Researcher: The target is methylated-DNA--[protein]-cysteine S-methyltransferase from Halothiobacillus.

Target sequence: MLQQKQNATITYTGVETPIGLVFAAFSRGALYRISSGTETEFLQNISPTAGEVPIRADSILNDYARQILAVFTGDTPAHLPLYLETLTPFQQKVLNMTAKIPRGQVRSYGWIAQAIGSPNAHRAVGTALAQNPLPFVIPCHRVVRADGQLGSYSGGGTAVKARLLTLEEVPVAQAAGKFIVPKPFEPIYQP

Starting minibinder: SVDDMLFSTDPRENLRYVERMMRLLRKQLKANRYDPELRRAIKEQLAELKRVRRVVKERVAAQ

Modelled complex:
């Protein structure tokens, strides 16, 4: 079997979105990392492999940038390949189920745990979601606590999570300094 | 803006960062001899870092 030597060049681009500037990095034609914030923060968070720097490639990545913007504007991206192969099988189950939550809906951590066949694992689900390398695109902001409180959001904090849900027309109320999605918000899980 | 490319209030830390990025990008340019679009992107990024380095060097000298 012929093994090919590949330098997995990481390219990236910036995208103006309804929640502000978002940076996205690609490896071998698939989305590798995405986050909101400054370019420097993004580059520091996507640790380069030894001897390499992510390459700013706006022209090369233009079509993918439009697909990323579609995620925020409510259009279905035509094709946005995702790089998830470094995740554990459990993390992949959580993120795959989370990816199925429709825009405008939310689910609890417990609902996700039940849906992936691990009904007592809601804390582990939360950990897997906090480690989501592709926030926004894999919509971990659509997972909330059973009582409707938003909880933490690694994609930019609880206020960003509230902005994303509001953008998606999910009702979000403020009470006692916390953001809350009013009940009822999720269906009963049916396998 | 130059400050969007920087991470520290200490201009010496920023200078080391910019110079490291430039060294790595030059190596990547040599490694990608046959990809004209990627080579152009790397050269543009190097040119921007050269402008950033000039500003940061002035800030180091002003301390």
């Amino acid at each position: 079997m012929l093994q090919q030597k590949q330098n997995a060049t990481i390219t990236y681009t910036g995208v103006e979105t309804p929640i502000g500037l978002v940076f996205a990095a690609f490896s071998r034609g698939a989305l590798y990392r995405i986050s909101s914030g400054t370019e420097t923060e993004f580059l520091q968070n996507i640790s380069p492999t030894a001897g390499e720097v992510p390459i700013r490639a706006d022209s090369i990545l233009n079509d993918y940038a439009r697909q990323i913007l579609a995620v925020f504007t409510g259009d279905t991206p035509a094709h946005l390949p995702l790089y998830l192969e470094t995740l554990t099988p459990f993390q992949q189950k959580v993120l795959n189920m989370t990816a199925k939550i429709p825009r405008g809906q939310v689910r609890s951590y417990g609902w996700i745990a039940q849906a992936i066949g691990s009904p007592n694992a809601h804390r582990a689900v939360g950990t897997a979601l906090a480690q989501n390398p592709l926030p926004f695109v894999i919509p971990c902001h659509r997972v909330v606590r059973a009582d409707g409180q938003l909880g933490s959001y690694s994609g930019g904090g609880t206020a960003v999570k509230a902005r994303l849900l509001t953008l998606e027309e999910v009702p979000v109320a403020q009470a006692a300094g916390k953001f809350i999605v009013p009940k009822p918000f999720e269906p009963i899980y049916q396998p | 803006s130059v400050d969007d490319m920087l991470f520290s209030t200490d201009p010496r830390e920023n200078l080391r960062y910019v110079e490291r990025m430039m060294r790595l990008l030059r190596k990547q340019l040599k490694a990608n001899r046959y990809d004209p679009e990627l080579r152009r992107a790397i050269k543009e990024q190097l040119a921007e870092l050269k402008r950033v380095r000039r500003v940061v060097k002035e800030r180091v000298a002003a301390q």

All structures and effects on binding here are computed estimates, untested by experiment.

Does L6H/Q28Y/I42M make this a better or a worse binder?

Modeller: A far worse one, by prediction. Originally, binder L6 hydrogen-bonds through its backbone to target T40, binder Q28 hydrogen-bonds to the backbone of target V53, and binder I42 rests against target I55. The variant cannot be placed reliably, and no single substitution can be blamed.

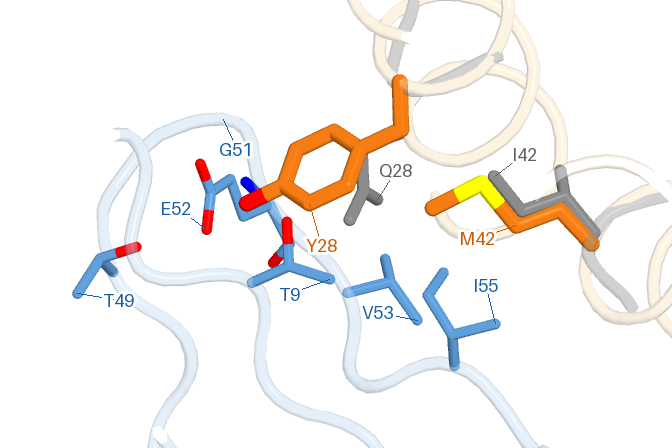
Q28Y and I42M overlaid on the earlier pose near target E52, V53 and I55, with old side chains gray, new ones orange and target residues blue. Throughout, dashed lines are the polar contacts of just the one model drawn; the description keeps to bonds found in a majority of the models.

Researcher: Were the binder to carry Q28R alone, how would it fare?

Modeller: Likely far worse than the start, which remains the working design. Besides its hydrogen bond, the glutamine lies against target E52 and V53. Arginine might seem suited to that glutamate, but no dependable complex emerges, suggesting that glutamine's fit matters more than added charge.

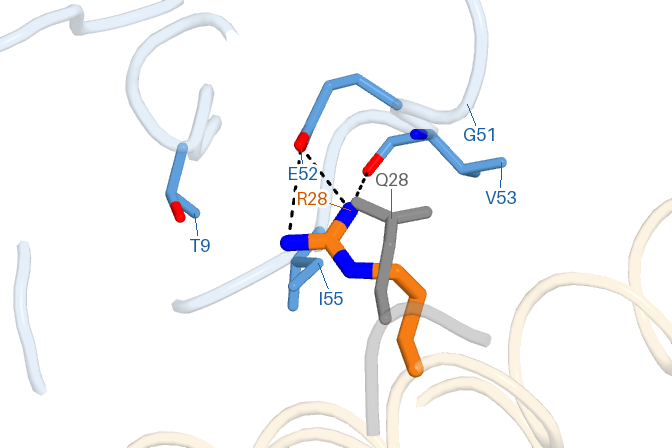
Q28R beside target E52, V53 and I55.

Researcher: Characterise the binding outcome of I42F.

Modeller: Severely impaired binding is predicted. Isoleucine makes a hydrophobic contact with target I55, whereas phenylalanine leaves the binder's position uncertain. The larger, rigid ring may not fit the same space.

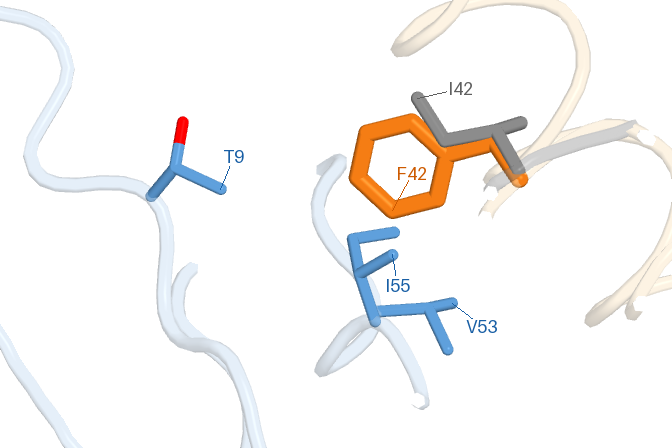
I42F overlaid on the earlier pose near target V53 and I55.

Researcher: Is the binder better or worse with Q28M?

Modeller: Predicted to be worse, with no trustworthy placement. Methionine is close to glutamine in size but lacks its amide, so losing the hydrogen bond to the backbone of target V53 is a plausible cause.

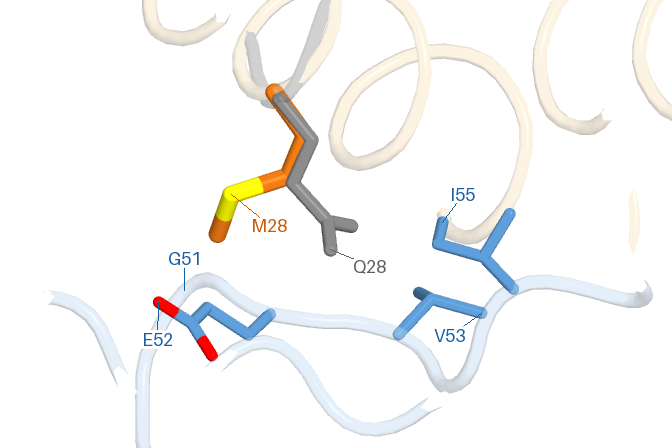
Q28M on the earlier pose, beside target E52 and V53.

Researcher: How would D4A/Q28N/A41Y fare against the working design?

Modeller: Likely far worse. Beforehand, the backbone of binder D4 bonds to target T40, and binder A41 sits against target A57; afterwards, the arrangement is unresolved. Asparagine may be too short to reach target V53, and tyrosine too bulky to replace alanine, but these effects cannot be separated.

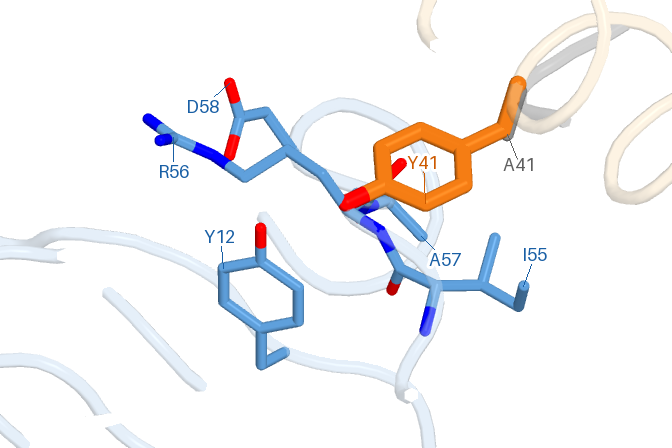
A41Y on the earlier pose, near target R56, A57 and D58.

Researcher: What does L38Q do to binding?

Modeller: It is expected to impair it greatly. Binder L38, on the second helix, touches target T9 and I55, and the glutamine variant has no convincing docked position. A polar amide is probably a poor partner for the target's isoleucine.

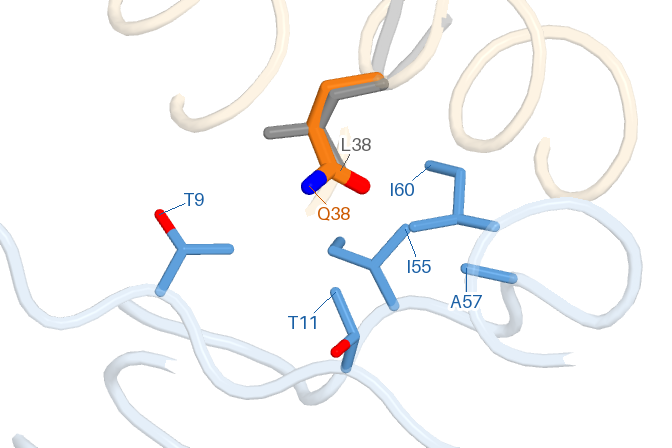
L38Q overlaid on the earlier pose near target T9, I55 and I60.

Researcher: Does M21I give a better or a worse binder?

Modeller: A much worse one, as modelled. Binder M21, on the first helix, leans on target V53; with isoleucine, the complex is uncertain. Both are hydrophobic, so shorter reach or branching near the helix backbone may be responsible.

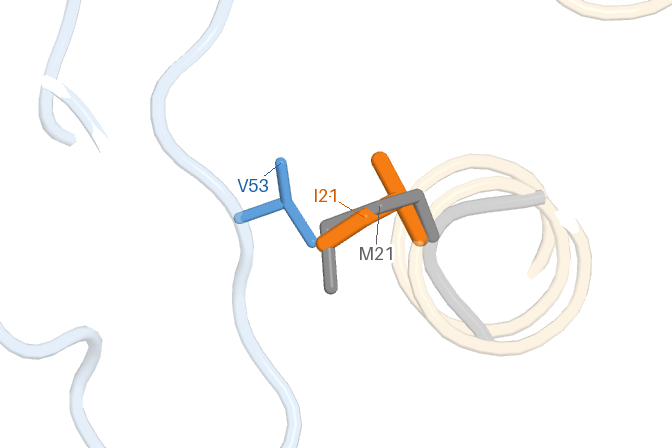
M21I on the earlier pose, beside target V53.

Researcher: Were the binder to carry D4Q/L24H/Q28M, how would it compare?

Modeller: Likely far worse than the working design. There, binder L24 covers target G51 and V53, but the variant's contacts cannot be read reliably. Q28M is already unfavorable alone, and the larger drop suggests that one or both of its companions add to the cost.

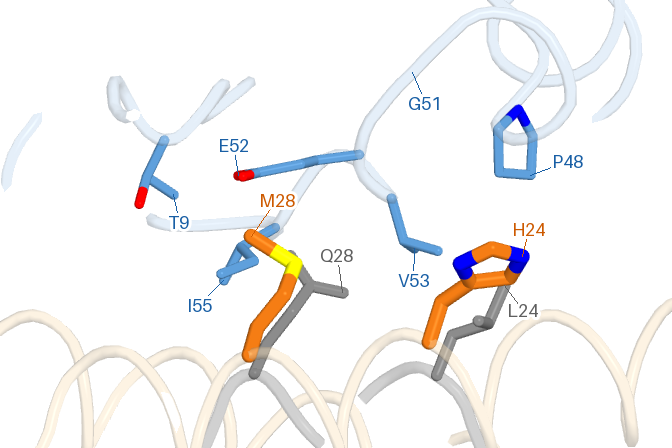
L24H and Q28M near target G51, E52 and V53.

Researcher: Characterise the outcome of N32H.

Modeller: Greatly improved binding is predicted, and N32H enters the working design. The asparagine, on the binder's first helix, only grazes target T9. Histidine both rests against that loop residue and hydrogen-bonds to it. Its ring offers a broader surface along with polar nitrogens, which plausibly suits threonine's combination of a methyl and a hydroxyl.

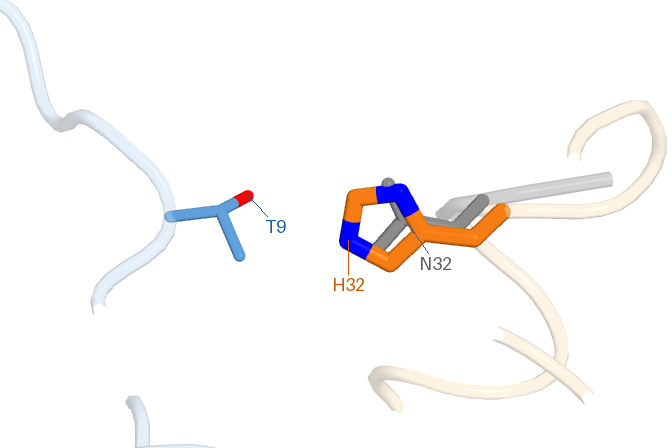
N32H beside target T9.

Researcher: Does adding R20P/L38P/A41E make that binder better or worse?

Modeller: Far worse, by prediction, with no reliable pose. In the working design, binder R20 has no persistent target contact, while binder L38 and A41 meet target I55 and A57 respectively. A proline in each helix could disrupt the fold, and glutamate could crowd a small nonpolar contact.

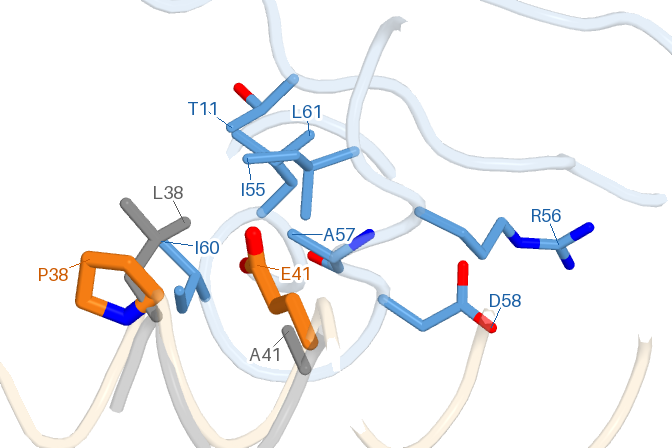
L38P and A41E on the earlier pose, near target I55, A57 and I60.

Researcher: How would the binder fare with L24D/L25K/L38I?

Modeller: Likely far worse. Binder L24 and L25 both touch target V53, and binder L38 touches target I55; the variant has no clear placement. Surrounding the valine with charges may be costly, although the change in shape at binder position 38 could also contribute.

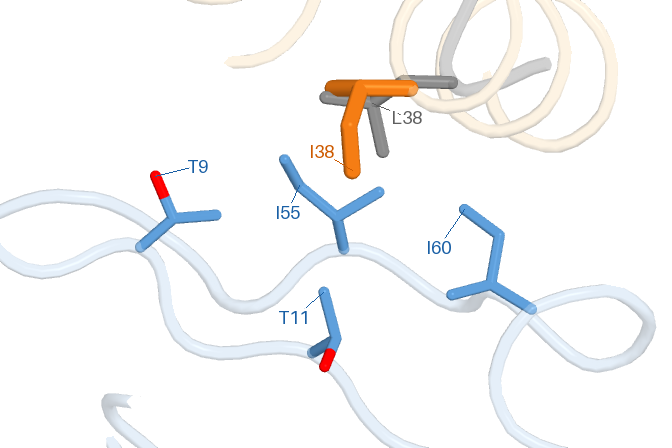
L38I near target T9, T11, I55 and I60.

Researcher: What is the binding outcome of D4A/L6P/R20M?

Modeller: Impaired binding, as computed. Binder A4 retains backbone hydrogen bonding to target T40, but P6 loses the bond that leucine makes, and neighboring binder M5 loses its own too. Binder position 20 has no steady contact either way. Proline lacks a backbone NH and restricts the loop's shape, making L6P the likeliest cause, though it is not isolated.

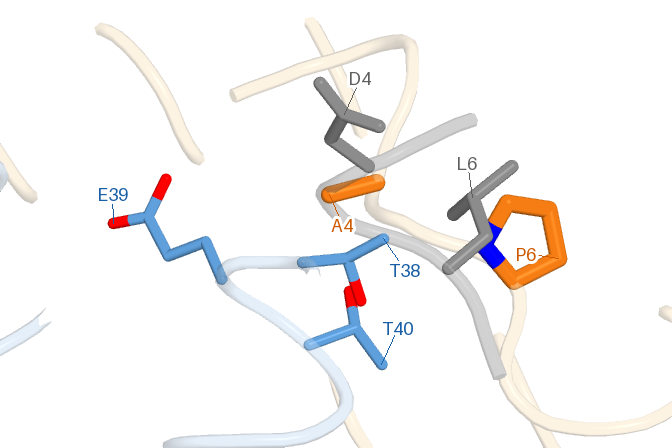
D4A and L6P beside target T38, E39 and T40.

Researcher: Is the binder better or worse with F7L?

Modeller: Neither; predicted binding stays comparable, and the working design keeps F7. Leucine lies against target Q44 as phenylalanine does, and binder D4 picks up a contact with target T38. The aromatic ring appears dispensable.

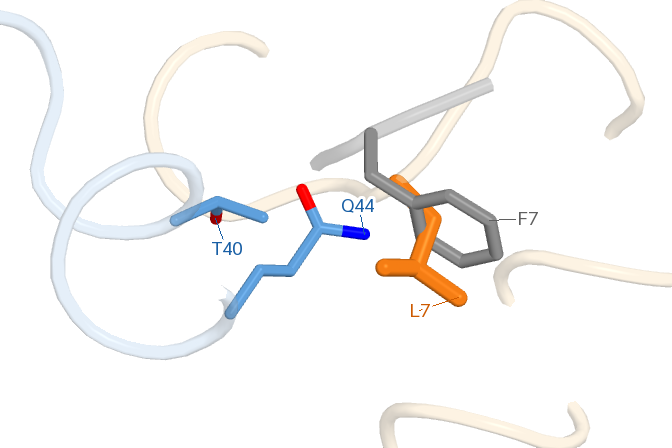
F7L near target T40 and Q44.

Researcher: Were it to carry M5F/L6P/I42H, how would it fare?

Modeller: Likely far worse, with no credible docking arrangement. The backbones of binder M5 and L6 ordinarily bond to target T40, and binder I42 meets target I55. Proline may disturb the loop while histidine brings polarity to a hydrophobic contact, weakening separate parts of the interface together.

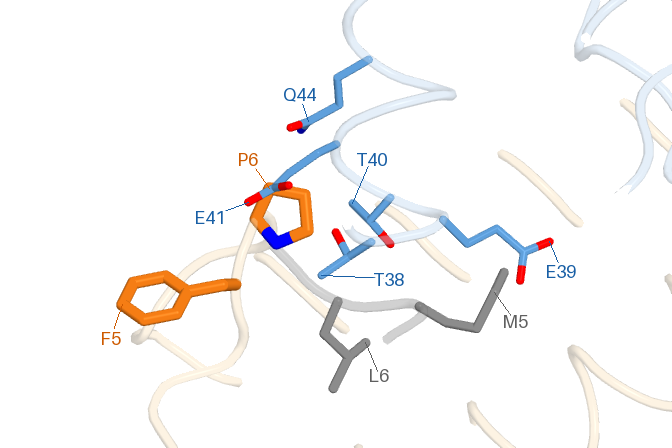
M5F and L6P overlaid on the earlier pose near target E39, T40 and Q44.

Researcher: Characterise the binding outcome of L6S/F7G/L24F.

Modeller: Strongly impaired, according to the prediction. The replaced residues contact target T40, Q44 and the G51 and V53 patch, respectively, and their successors cannot be located with confidence. Serine and glycine might loosen the binder's loop, or phenylalanine might crowd the target's.

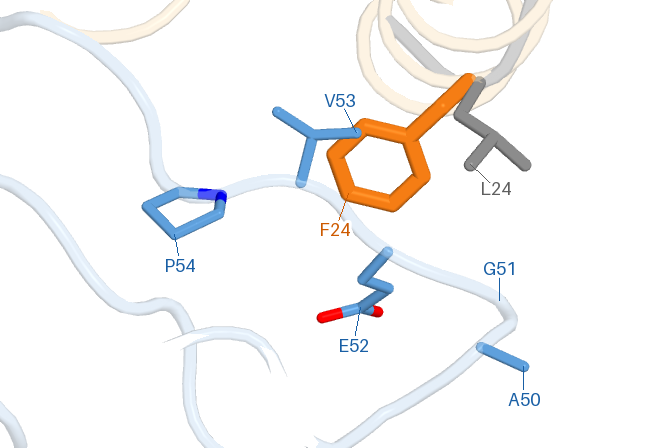
L24F on the earlier pose, near target G51, E52 and V53.

Researcher: Does H32Y make a better or a worse binder?

Modeller: A worse one is predicted, so H32 stays. Tyrosine still touches target T9 and hydrogen-bonds to it, and binder M21 even regains contact with target V53. The contacts do not explain the decline.

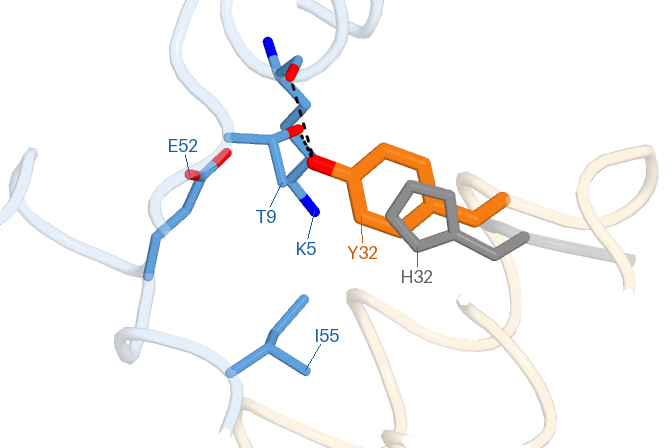
H32Y near target K5, T9, E52 and I55.

Researcher: How would F7P/L24S/R39V fare against the working design?

Modeller: Likely better, and all three substitutions are kept. Binder P7 rests on target T40, where phenylalanine meets target Q44. Binder S24 gives up leucine's contact with target G51, still touches target V53, and adds hydrogen bonds to target E52 and the V53 backbone. Binder position 39 has no lasting target contact before or after.

Nearby, binder K27 gains a salt bridge with target E52 and binder Q28 reaches target I55, while binder Q45 loses its hydrogen bond to the backbone of target P54. A small hydroxyl side chain may let the first helix engage this loop's polar groups more fully, but the gain cannot be credited to serine alone.

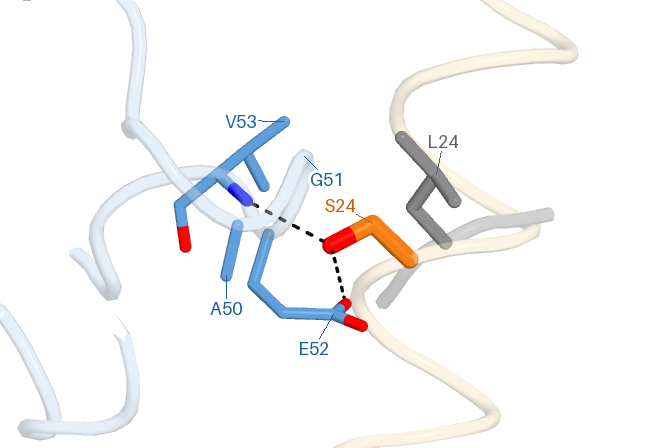
L24S beside target G51, E52 and V53.

Researcher: Which design is best overall?

Modeller: The one carrying F7P/L24S/N32H/R39V, which has a confidently modelled interface and is predicted to bind far better than the start.

Its sequence: SVDDMLPSTDPRENLRYVERMMRSLRKQLKAHRYDPELVRAIKEQLAELKRVRRVVKERVAAQ

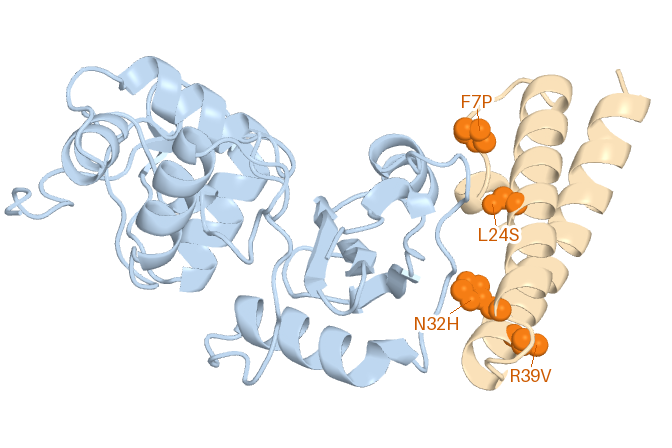
The whole final complex, with the target pale blue, the binder pale orange and the side chains of F7P/L24S/N32H/R39V as orange spheres.

Researcher: What does this target want from a binder?

Modeller: The predictions favor well-fitted polar groups alongside hydrophobic contacts, mainly along the target loop from E52 to A57. On the binder's first helix, that means glutamine at 28 for the backbone of target V53 and histidine at 32 for target T9, both supported by single substitutions. Binder L25 covers target V53, while binder S24 and K27 engage target E52, though the evidence for serine comes only from a combination.

On the second helix, they favor aliphatic L38 and I42 against target I55, and a small A41 against target A57. Binder Q45 bonds to the backbone of target R56 and binder E37 touches target I60, but neither is varied. Binder positions 4 to 6 hold target T40 through their backbone, so loop shape probably matters there, while position 7 is more tolerant.

The predictions argue against replacing binder Q28 or H32, and against glutamine at 38, phenylalanine at 42 or isoleucine at 21, even though M21 lies outside the final contacts. With less certainty, since they appear only in combinations, they also disfavor proline at 6 or within the helices, charges at 24 and 25, and larger side chains at 41.